Researcher: How does a nanobody grip a largely helical surface where charged side chains, which favor water, mingle with greasy ones? The target is a DUF305 domain-containing protein from Alphaproteobacteria.

Target sequence: MFVGTGLSVAQADSKCAMDMNHMSHAAHMSPFTQSYMKAMCDMMEDMDKYPMNGDASHDFAASMIPHHKAAVDMAKTLLKDPKADPALRKMAENIITSQSAEIAELEAYLKAHP

Starting nanobody: QVQLQESGGGLVQAGGSLRLSCAASGSTSRIILTGWYRQAPGKQRELLASISSEGRTNYADSVKDRFTISRDNAKNTVYLQINSLKPEDTAVYYCNSLVPSPYVDDNDYWGQGTQVTVSS

Computed backbone of the complex, before any changes:
Amino acid sequence: MFVGTGLSVAQADSKCAMDMNHMSHAAHMSPFTQSYMKAMCDMMEDMDKYPMNGDASHDFAASMIPHHKAAVDMAKTLLKDPKADPALRKMAENIITSQSAEIAELEAYLKAHP
Amino acid sequence: QVQLQESGGGLVQAGGSLRLSCAASGSTSRIILTGWYRQAPGKQRELLASISSEGRTNYADSVKDRFTISRDNAKNTVYLQINSLKPEDTAVYYCNSLVPSPYVDDNDYWGQGTQVTVSS
């Protein structure tokens, strides 16, 4: 998936990607690992789209939506590797379905409880 | 390259059923996961069900008792049987297929969608 809109928010994206690359300890980080790092960076940027207000349920929903979106992206990334471990492939398939459904529920919660 | 074409939508009375089809062409042997999504006006697109190339299925909890995903490998077609339809199921239904790639920015493939309209 070419997710251009999230990638076009430049300043936070570049700094976050460099910080996460340092944490990976990878001298020759693979494109898959780079994609995991990018998904986590997009998650942090997306948190700005869901402002928190101090209510525990609201803030749970607001913070969990970007976390789930990143998990789905990382799961799809793993599935693109033909050498992916079979047990992890099954796990990634489950993550994509279950966490996408939860995103829809969490977004509905925020809409119903502004 | 994979091309997906949805069909089987239409107008149906509440309580009715439809079978949606997602016919794949092109490099179909590369497909590792096909999912059915829907999007109602003003709502986010939501994943309903998926089926892997090995036949494993997964369902969103909201639909698991009414929807069934299946595959016919000879026809390169993935089906979504949607039963006990409610007006809330009115949406454009899309299929999506994931293929392997060593490149992180390669996309999933999407069909153009098929409209399902449930009347009372």
């Amino acid at each position: 998936m070419f997710v251009g809109t999230g990638l076009s928010v430049a300043q936070a994206d570049s700094k976050c990607a460099m910080d996460m690359n340092h944490m990976s300890h990878a001298a020759h980080m693979s494109p898959f690992t780079q994609s995991y790092m990018k998904a986590m960076c997009d998650m942090m940027e997306d948190m700005d789209k869901y402002p928190m207000n101090g209510d525990a349920s609201h803030d749970f929903a607001a913070s969990m939506i970007p976390h789930h979106k990143a998990a789905v992206d990382m799961a799809k990334t793993l599935l693109k590797d033909p050498k992916a471990d079979p047990a992890l492939r099954k796990m990634a398939e489950n993550i994509i379905t279950s966490q996408s459904a939860e995103i829809a529920e969490l977004e509905a919660y925020l809409k119903a409880h502004p | 390259q994979v091309q997906l074409q949805e069909s089987g939508g239409g107008l149906v009375q509440a309580g009715g059923s439809l079978r949606l089809s997602c016919a794949a062409s092109g490099s179909t042997s590369r497909i590792i996961l096909t999912g059915w999504y829907r999007q109602a006006p003003g709502k986010q697109r939501e994943l309903l069900a998926s089926i892997s190339s090995e036949g494993r299925t997964n369902y969103a909890d909201s639909v698991k008792d009414r929807f069934t995903i299946s595959r016919d490998n000879a026809k390169n077609t993935v089906y979504l049987q949607i039963n006990s339809l409610k007006p809330e199921d009115t949406a454009v239904y899309y299929c999506n297929s994931l293929v392997p790639s060593p490149y992180v920015d390669d996309n999933d493939y999407w069909g153009q969608g098929t409209q399902v309209t449930v009347s009372s």

Modeller: The structures, and every verdict on binding, are computed rather than measured. Numbering runs sequentially along each chain. Edits are always in the binder, and each variant is compared with the parent sequence, the best so far.

Researcher: The start has no reliable pose to read contacts from. What about S50V in CDR2 with P100W in CDR3?

Modeller: The pair is predicted to be beneficial and becomes the parent sequence. V50 grazes target T97, while W100 lies against target K80 and P82 and hydrogen-bonds to the K80 backbone. Added nonpolar surface may help settle the pose.

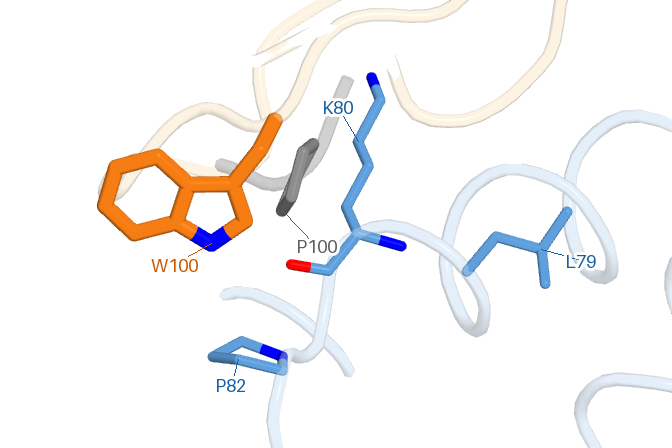
P100W near target L79, K80 and P82, with the old side chain gray, the new orange and the target blue. The close-ups each come from a single predicted structure, whose polar contacts are dashed; the text follows the consensus of the predictions, so the two can differ.

Researcher: Next come N58T and L98F. N58 in CDR2 rests on target T97, and L98 in CDR3 on target K76, L79 and K80.

Modeller: This scores far below the parent sequence, with no dependable pose. A rigid ring may not fit leucine's space, though N58T could also be responsible.

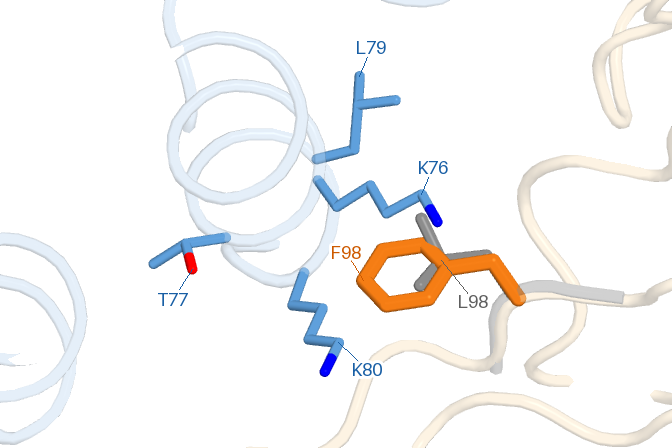
L98F laid onto the earlier pose, beside target K76, T77, L79 and K80.

Researcher: And S52T with W100L? S52 in CDR2 brushes target E93, and W100 holds target K80 and P82.

Modeller: The modelled interaction gets weaker and the placement uncertain. Leucine cannot make tryptophan's side-chain hydrogen bond, and threonine adds a branch, but their effects are inseparable here.

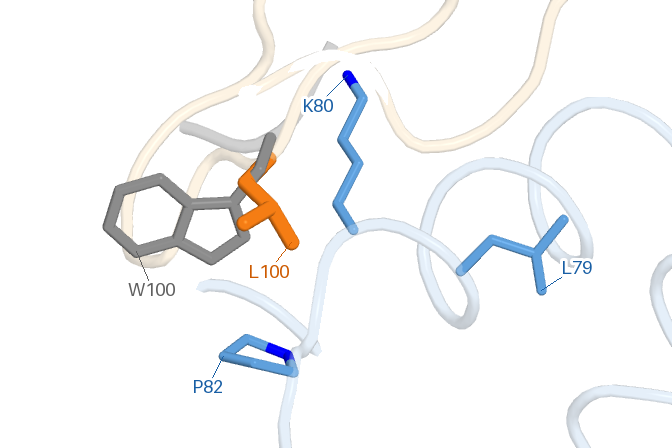
W100L near target L79, K80 and P82.

Researcher: What if W100 gives up those contacts through W100A, alongside N107D in CDR3, where N107 skims target K80?

Modeller: That comes out far ahead in the prediction, and both edits are kept. A100 only grazes target K80 and D107 has no lasting contact, so contacts don't explain the gain. Extra negative charge may suit the target's lysines.

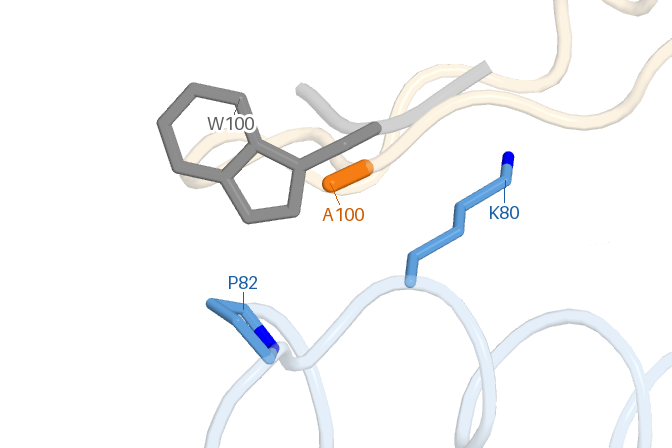
W100A near target K80 and P82.

Researcher: V99 and D106, both in CDR3, lightly touch target K80. How do V99T and D106H fare?

Modeller: They are predicted to diminish binding. T99 keeps its light touch, H106 loses its own, and binder framework residue L47 leaves target T97. Removing an acid near a lysine may contribute.

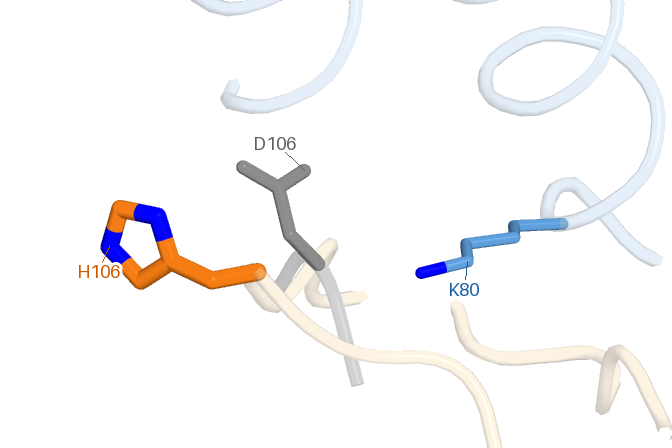
D106H near target K80.

Researcher: Then A100D with V104L? A100 brushes target K80, while V104 in CDR3 sits against target P31, F32, S35 and T77.

Modeller: The pair is predicted to be neutral, so the parent sequence stays. D100 still brushes target K80, and L104 trades target S35 for K80. Binder S101 and P102 gain target K80 and P82, but binder L47 loses target T97. These changes may cancel.

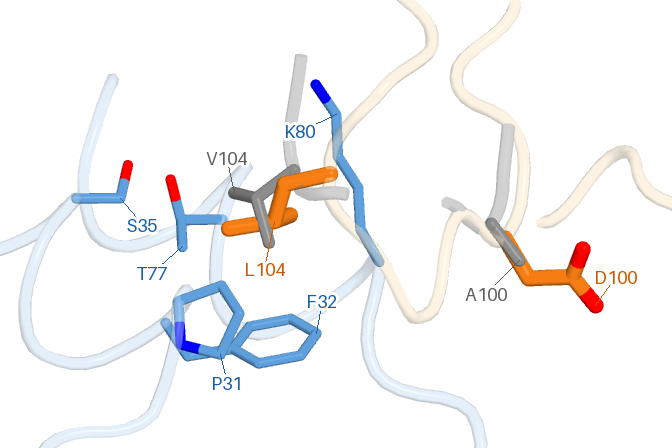
V104L and A100D with target P31, F32, S35, T77 and K80.

Researcher: Consider S53P and D106I. S53 in CDR2 just reaches target R89, and D106 just reaches target K80.

Modeller: The modelled interaction gets much weaker, and no trustworthy pose emerges. Proline may distort CDR2, and isoleucine removes the charge near that lysine.

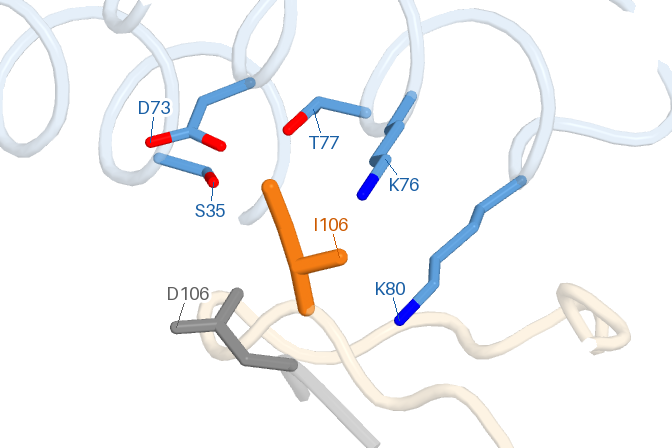
D106I with target S35, D73, K76, T77 and K80.

Researcher: What of N58K and D107S? N58 lies on target T97, while D107 has no regular partner.

Modeller: They are predicted to be strongly deleterious, leaving the pose unresolved. Both make the binder more positive, which may clash with the target's basic residues.

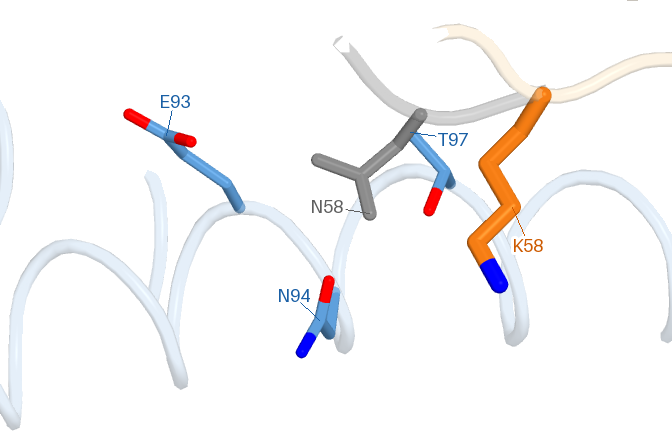
N58K near target E93, N94 and T97.

Researcher: Now A100L and Y103N in CDR3, where A100 skims target K80 and Y103 skims target P31.

Modeller: This variant scores above the parent sequence and replaces it. L100 settles on target P82, and N103 still skims target P31. Binder L33, S101 and P102 gain contact with target E93, K80 and P82, respectively. Leucine against proline is a plausible nonpolar match, so the earlier setback with L100 may reflect S52T or the different background.

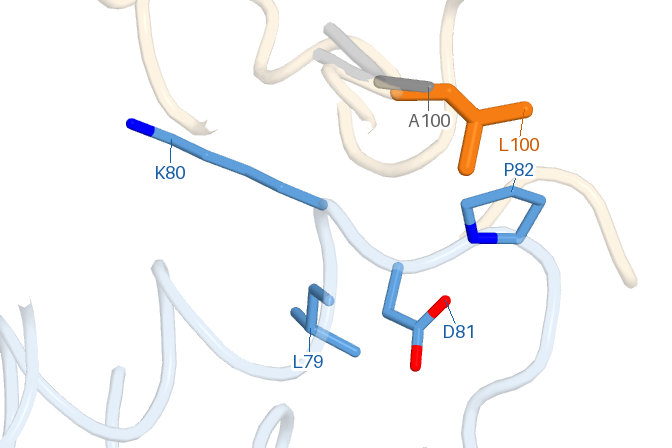
A100L with target L79, K80, D81 and P82.

Researcher: In CDR2, N58 rests on target T97 and Y59 grazes it. What do N58S and Y59T do?

Modeller: They come out behind in the prediction. S58 keeps the contact and adds a hydrogen bond to target T97, and T59 still grazes it. Contacts don't explain the loss, although a new hydrogen bond may merely replace one to water.

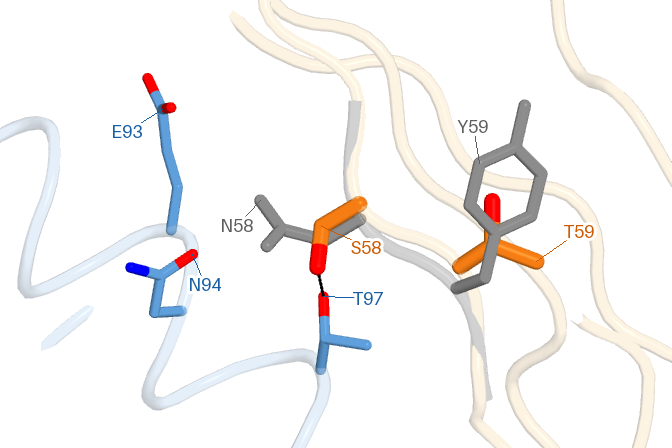
N58S and Y59T near target E93, N94 and T97.

Researcher: How about L33Y and V104F? L33 in CDR1 leans on target E93, and V104 on target P31 and F32.

Modeller: They are predicted to diminish binding sharply, and the pose becomes unreliable. One or both rings may be too bulky.

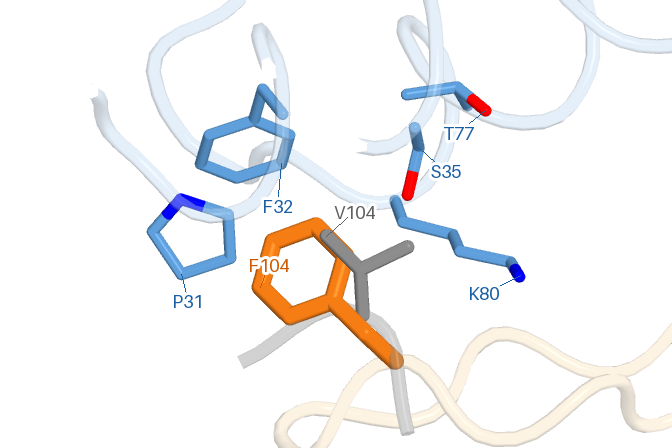
V104F with target P31, F32, S35, T77 and K80.

Researcher: Take R56Q with Y59T. R56 in CDR2 forms a salt bridge with target E93, lies against target K90 and sits near the like-charged target R89. Y59 brushes target T97.

Modeller: That scores far below the parent sequence. The binder docks differently, with Q56 against target P31 and Q34, its backbone hydrogen-bonded to Q34, and T59 without a stable contact. The salt bridge may have helped fix the orientation.

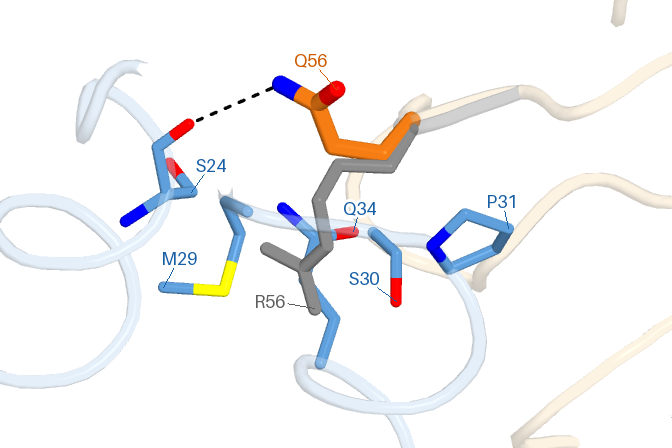
R56Q near target S24, M29, S30, P31 and Q34, with the old binder laid onto the new pose.

Researcher: And L33H with N58S, changing the residues against target E93 and T97, respectively?

Modeller: The modelled interaction gets far weaker, with no convincing placement. N58S has appeared without disrupting the pose, so suspicion falls on histidine's polar ring.

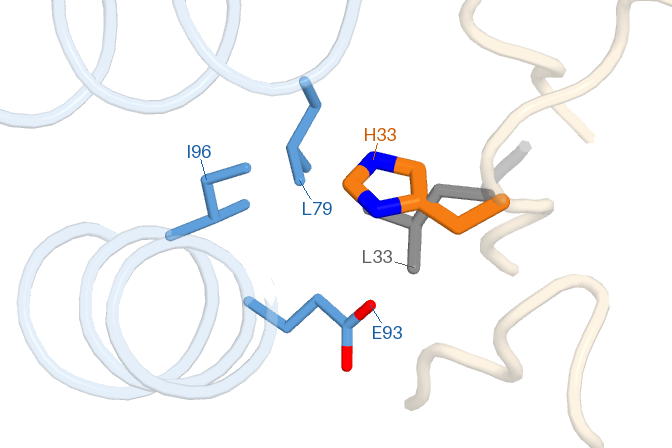
L33H laid onto the earlier pose, beside target L79, E93 and I96.

Researcher: What about reverting with N103Y and D107N? N103 grazes target P31, and D107 has no consistent contact.

Modeller: The pair is predicted to be deleterious. Y103 grazes the same proline and N107 finds no steady partner, so contacts offer no explanation. Loop shape or overall charge may matter.

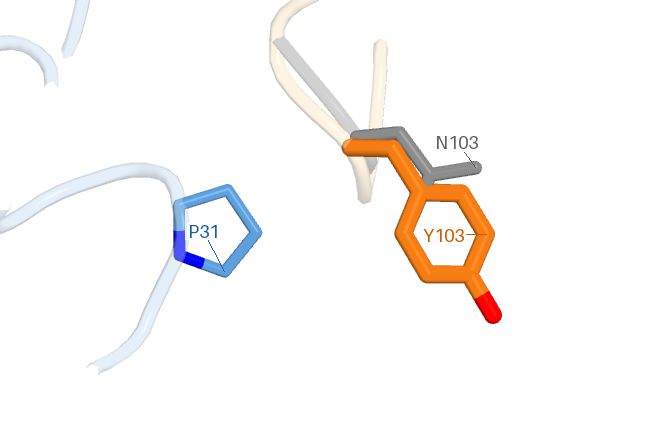
N103Y near target P31.

Researcher: Suppose L33E and V104E, where L33 meets target E93 and V104 meets target P31 and F32.

Modeller: This comes out far behind in the prediction, without a credible pose. Negative charge probably cannot go just anywhere: E33 would face another acid, and E104 a greasy patch.

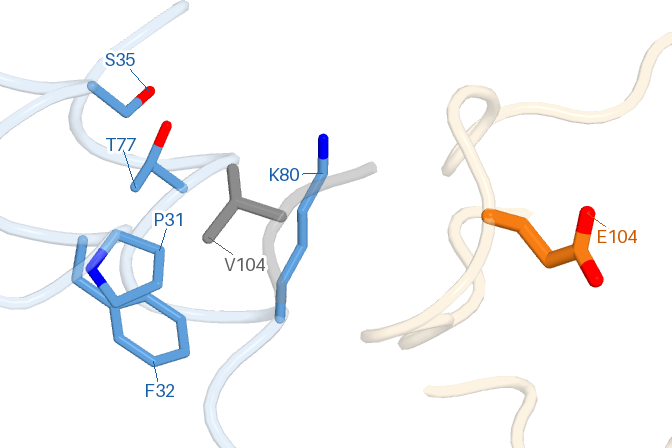
V104E laid onto the earlier pose, beside target P31, F32, S35, T77 and K80.

Researcher: Both L33 and R56 touch target E93, R56 through its salt bridge. What follows from L33Y with R56S?

Modeller: Predicted binding drops steeply, and the docking is uncertain. Serine cannot replace the bridge, and tyrosine may crowd the helix.

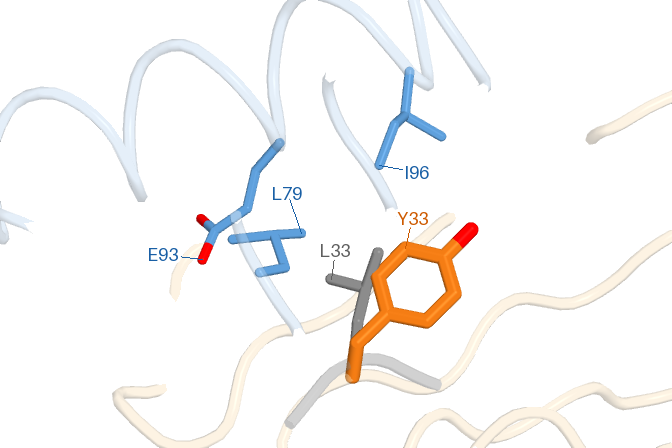
L33Y laid onto the earlier pose, beside target L79, E93 and I96.

Researcher: Then S52N and D106M? S52 skims target E93, and the backbone of D106 now hydrogen-bonds to target K80.

Modeller: They score far below the parent sequence, with no settled pose. Methionine could keep a backbone bond, so lost charge or crowding by N52 seems likelier.

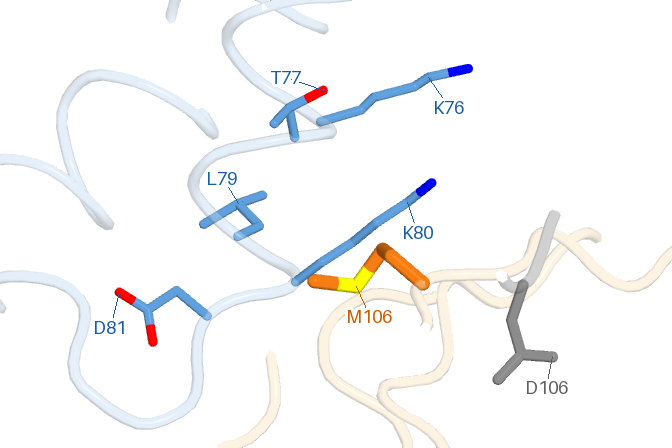
D106M laid onto the earlier pose, beside target K76, T77, L79, K80 and D81.

Researcher: In CDR2, E54 forms a salt bridge with target R89, and R56 with target E93. What about E54I and R56G?

Modeller: They are predicted to be strongly deleterious. The binder shifts, placing I54 against target M20 and Q34 and hydrogen-bonding the G56 backbone to Q34. Losing both bridges probably frees CDR2 from its helix.

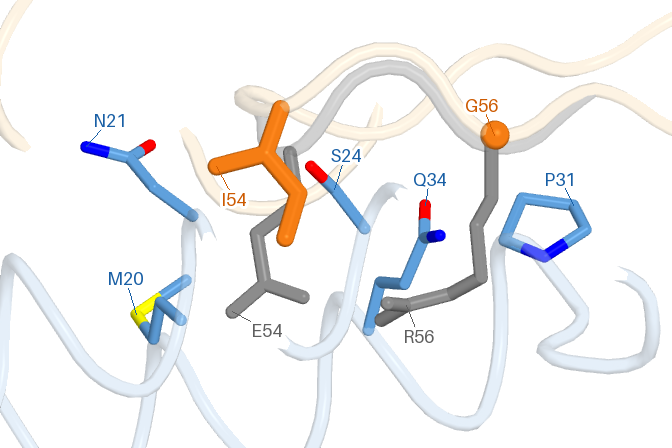
R56G and E54I near target M20, N21, S24, P31 and Q34, with the old binder laid onto the new pose.

Researcher: And T28I with V50S? T28 in CDR1 makes no lasting contact, while V50 brushes target T97.

Modeller: The modelled interaction gets weaker. I28 has no steady partner either, S50 hydrogen-bonds to target T97 and binder Q44 meets target E107, but binder L33 loses target E93. Valine may support the neighboring packing better.

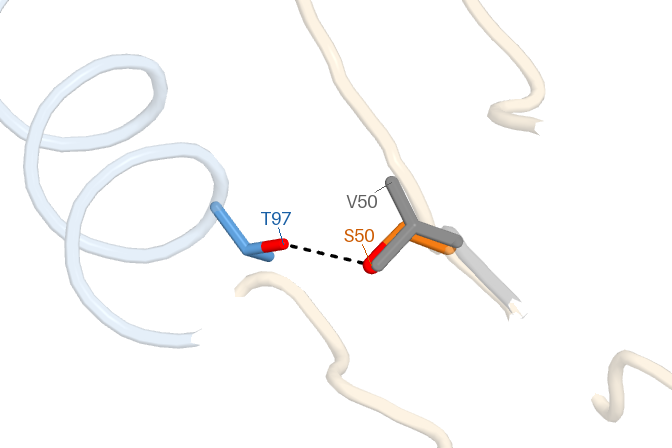
V50S near target T97.

Researcher: Which design is best overall?

Modeller: The one carrying S50V, P100L, Y103N and N107D. It scores far above the start and has a confidently predicted interface.

Final sequence: QVQLQESGGGLVQAGGSLRLSCAASGSTSRIILTGWYRQAPGKQRELLAVISSEGRTNYADSVKDRFTISRDNAKNTVYLQINSLKPEDTAVYYCNSLVLSPNVDDDDYWGQGTQVTVSS

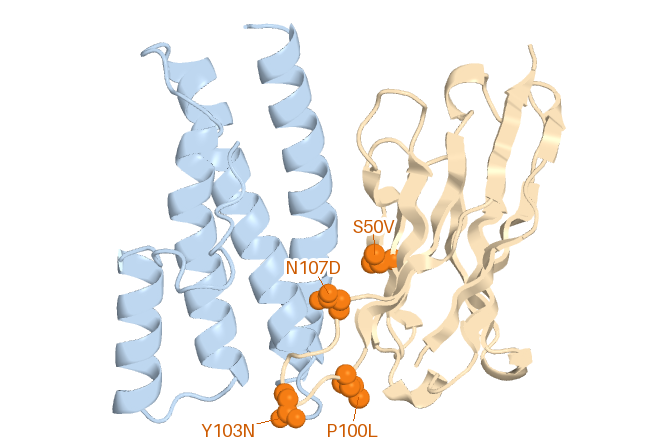
The final complex, target pale blue and binder pale orange, with side chains that differ from the start as orange spheres.

Researcher: So what does this target want from a binder?

Modeller: The predictions favor aliphatic packing framed by complementary charges. Binder L98 covers target K76, L79 and K80, with binder I32 also on L79. Binder L100 and P102 meet target P82, V104 meets target P31 and F32, L33 meets target E93, and L47 spans target I96, T97 and S100.

Binder E54, R56 and D108 form salt bridges with target R89, E93 and K76, respectively, while the backbones of binder S101 and D106 hydrogen-bond to target K80. Valine at binder position 50, asparagine at 58 and 103, and aspartate at 106 and 107 also look preferable.

Because the edits come in pairs, these preferences are inferences. The predictions argue against rings at binder positions 33, 98 and 104, acids at 33 and 104, removing the CDR2 salt bridges, and stripping negative charge from CDR3.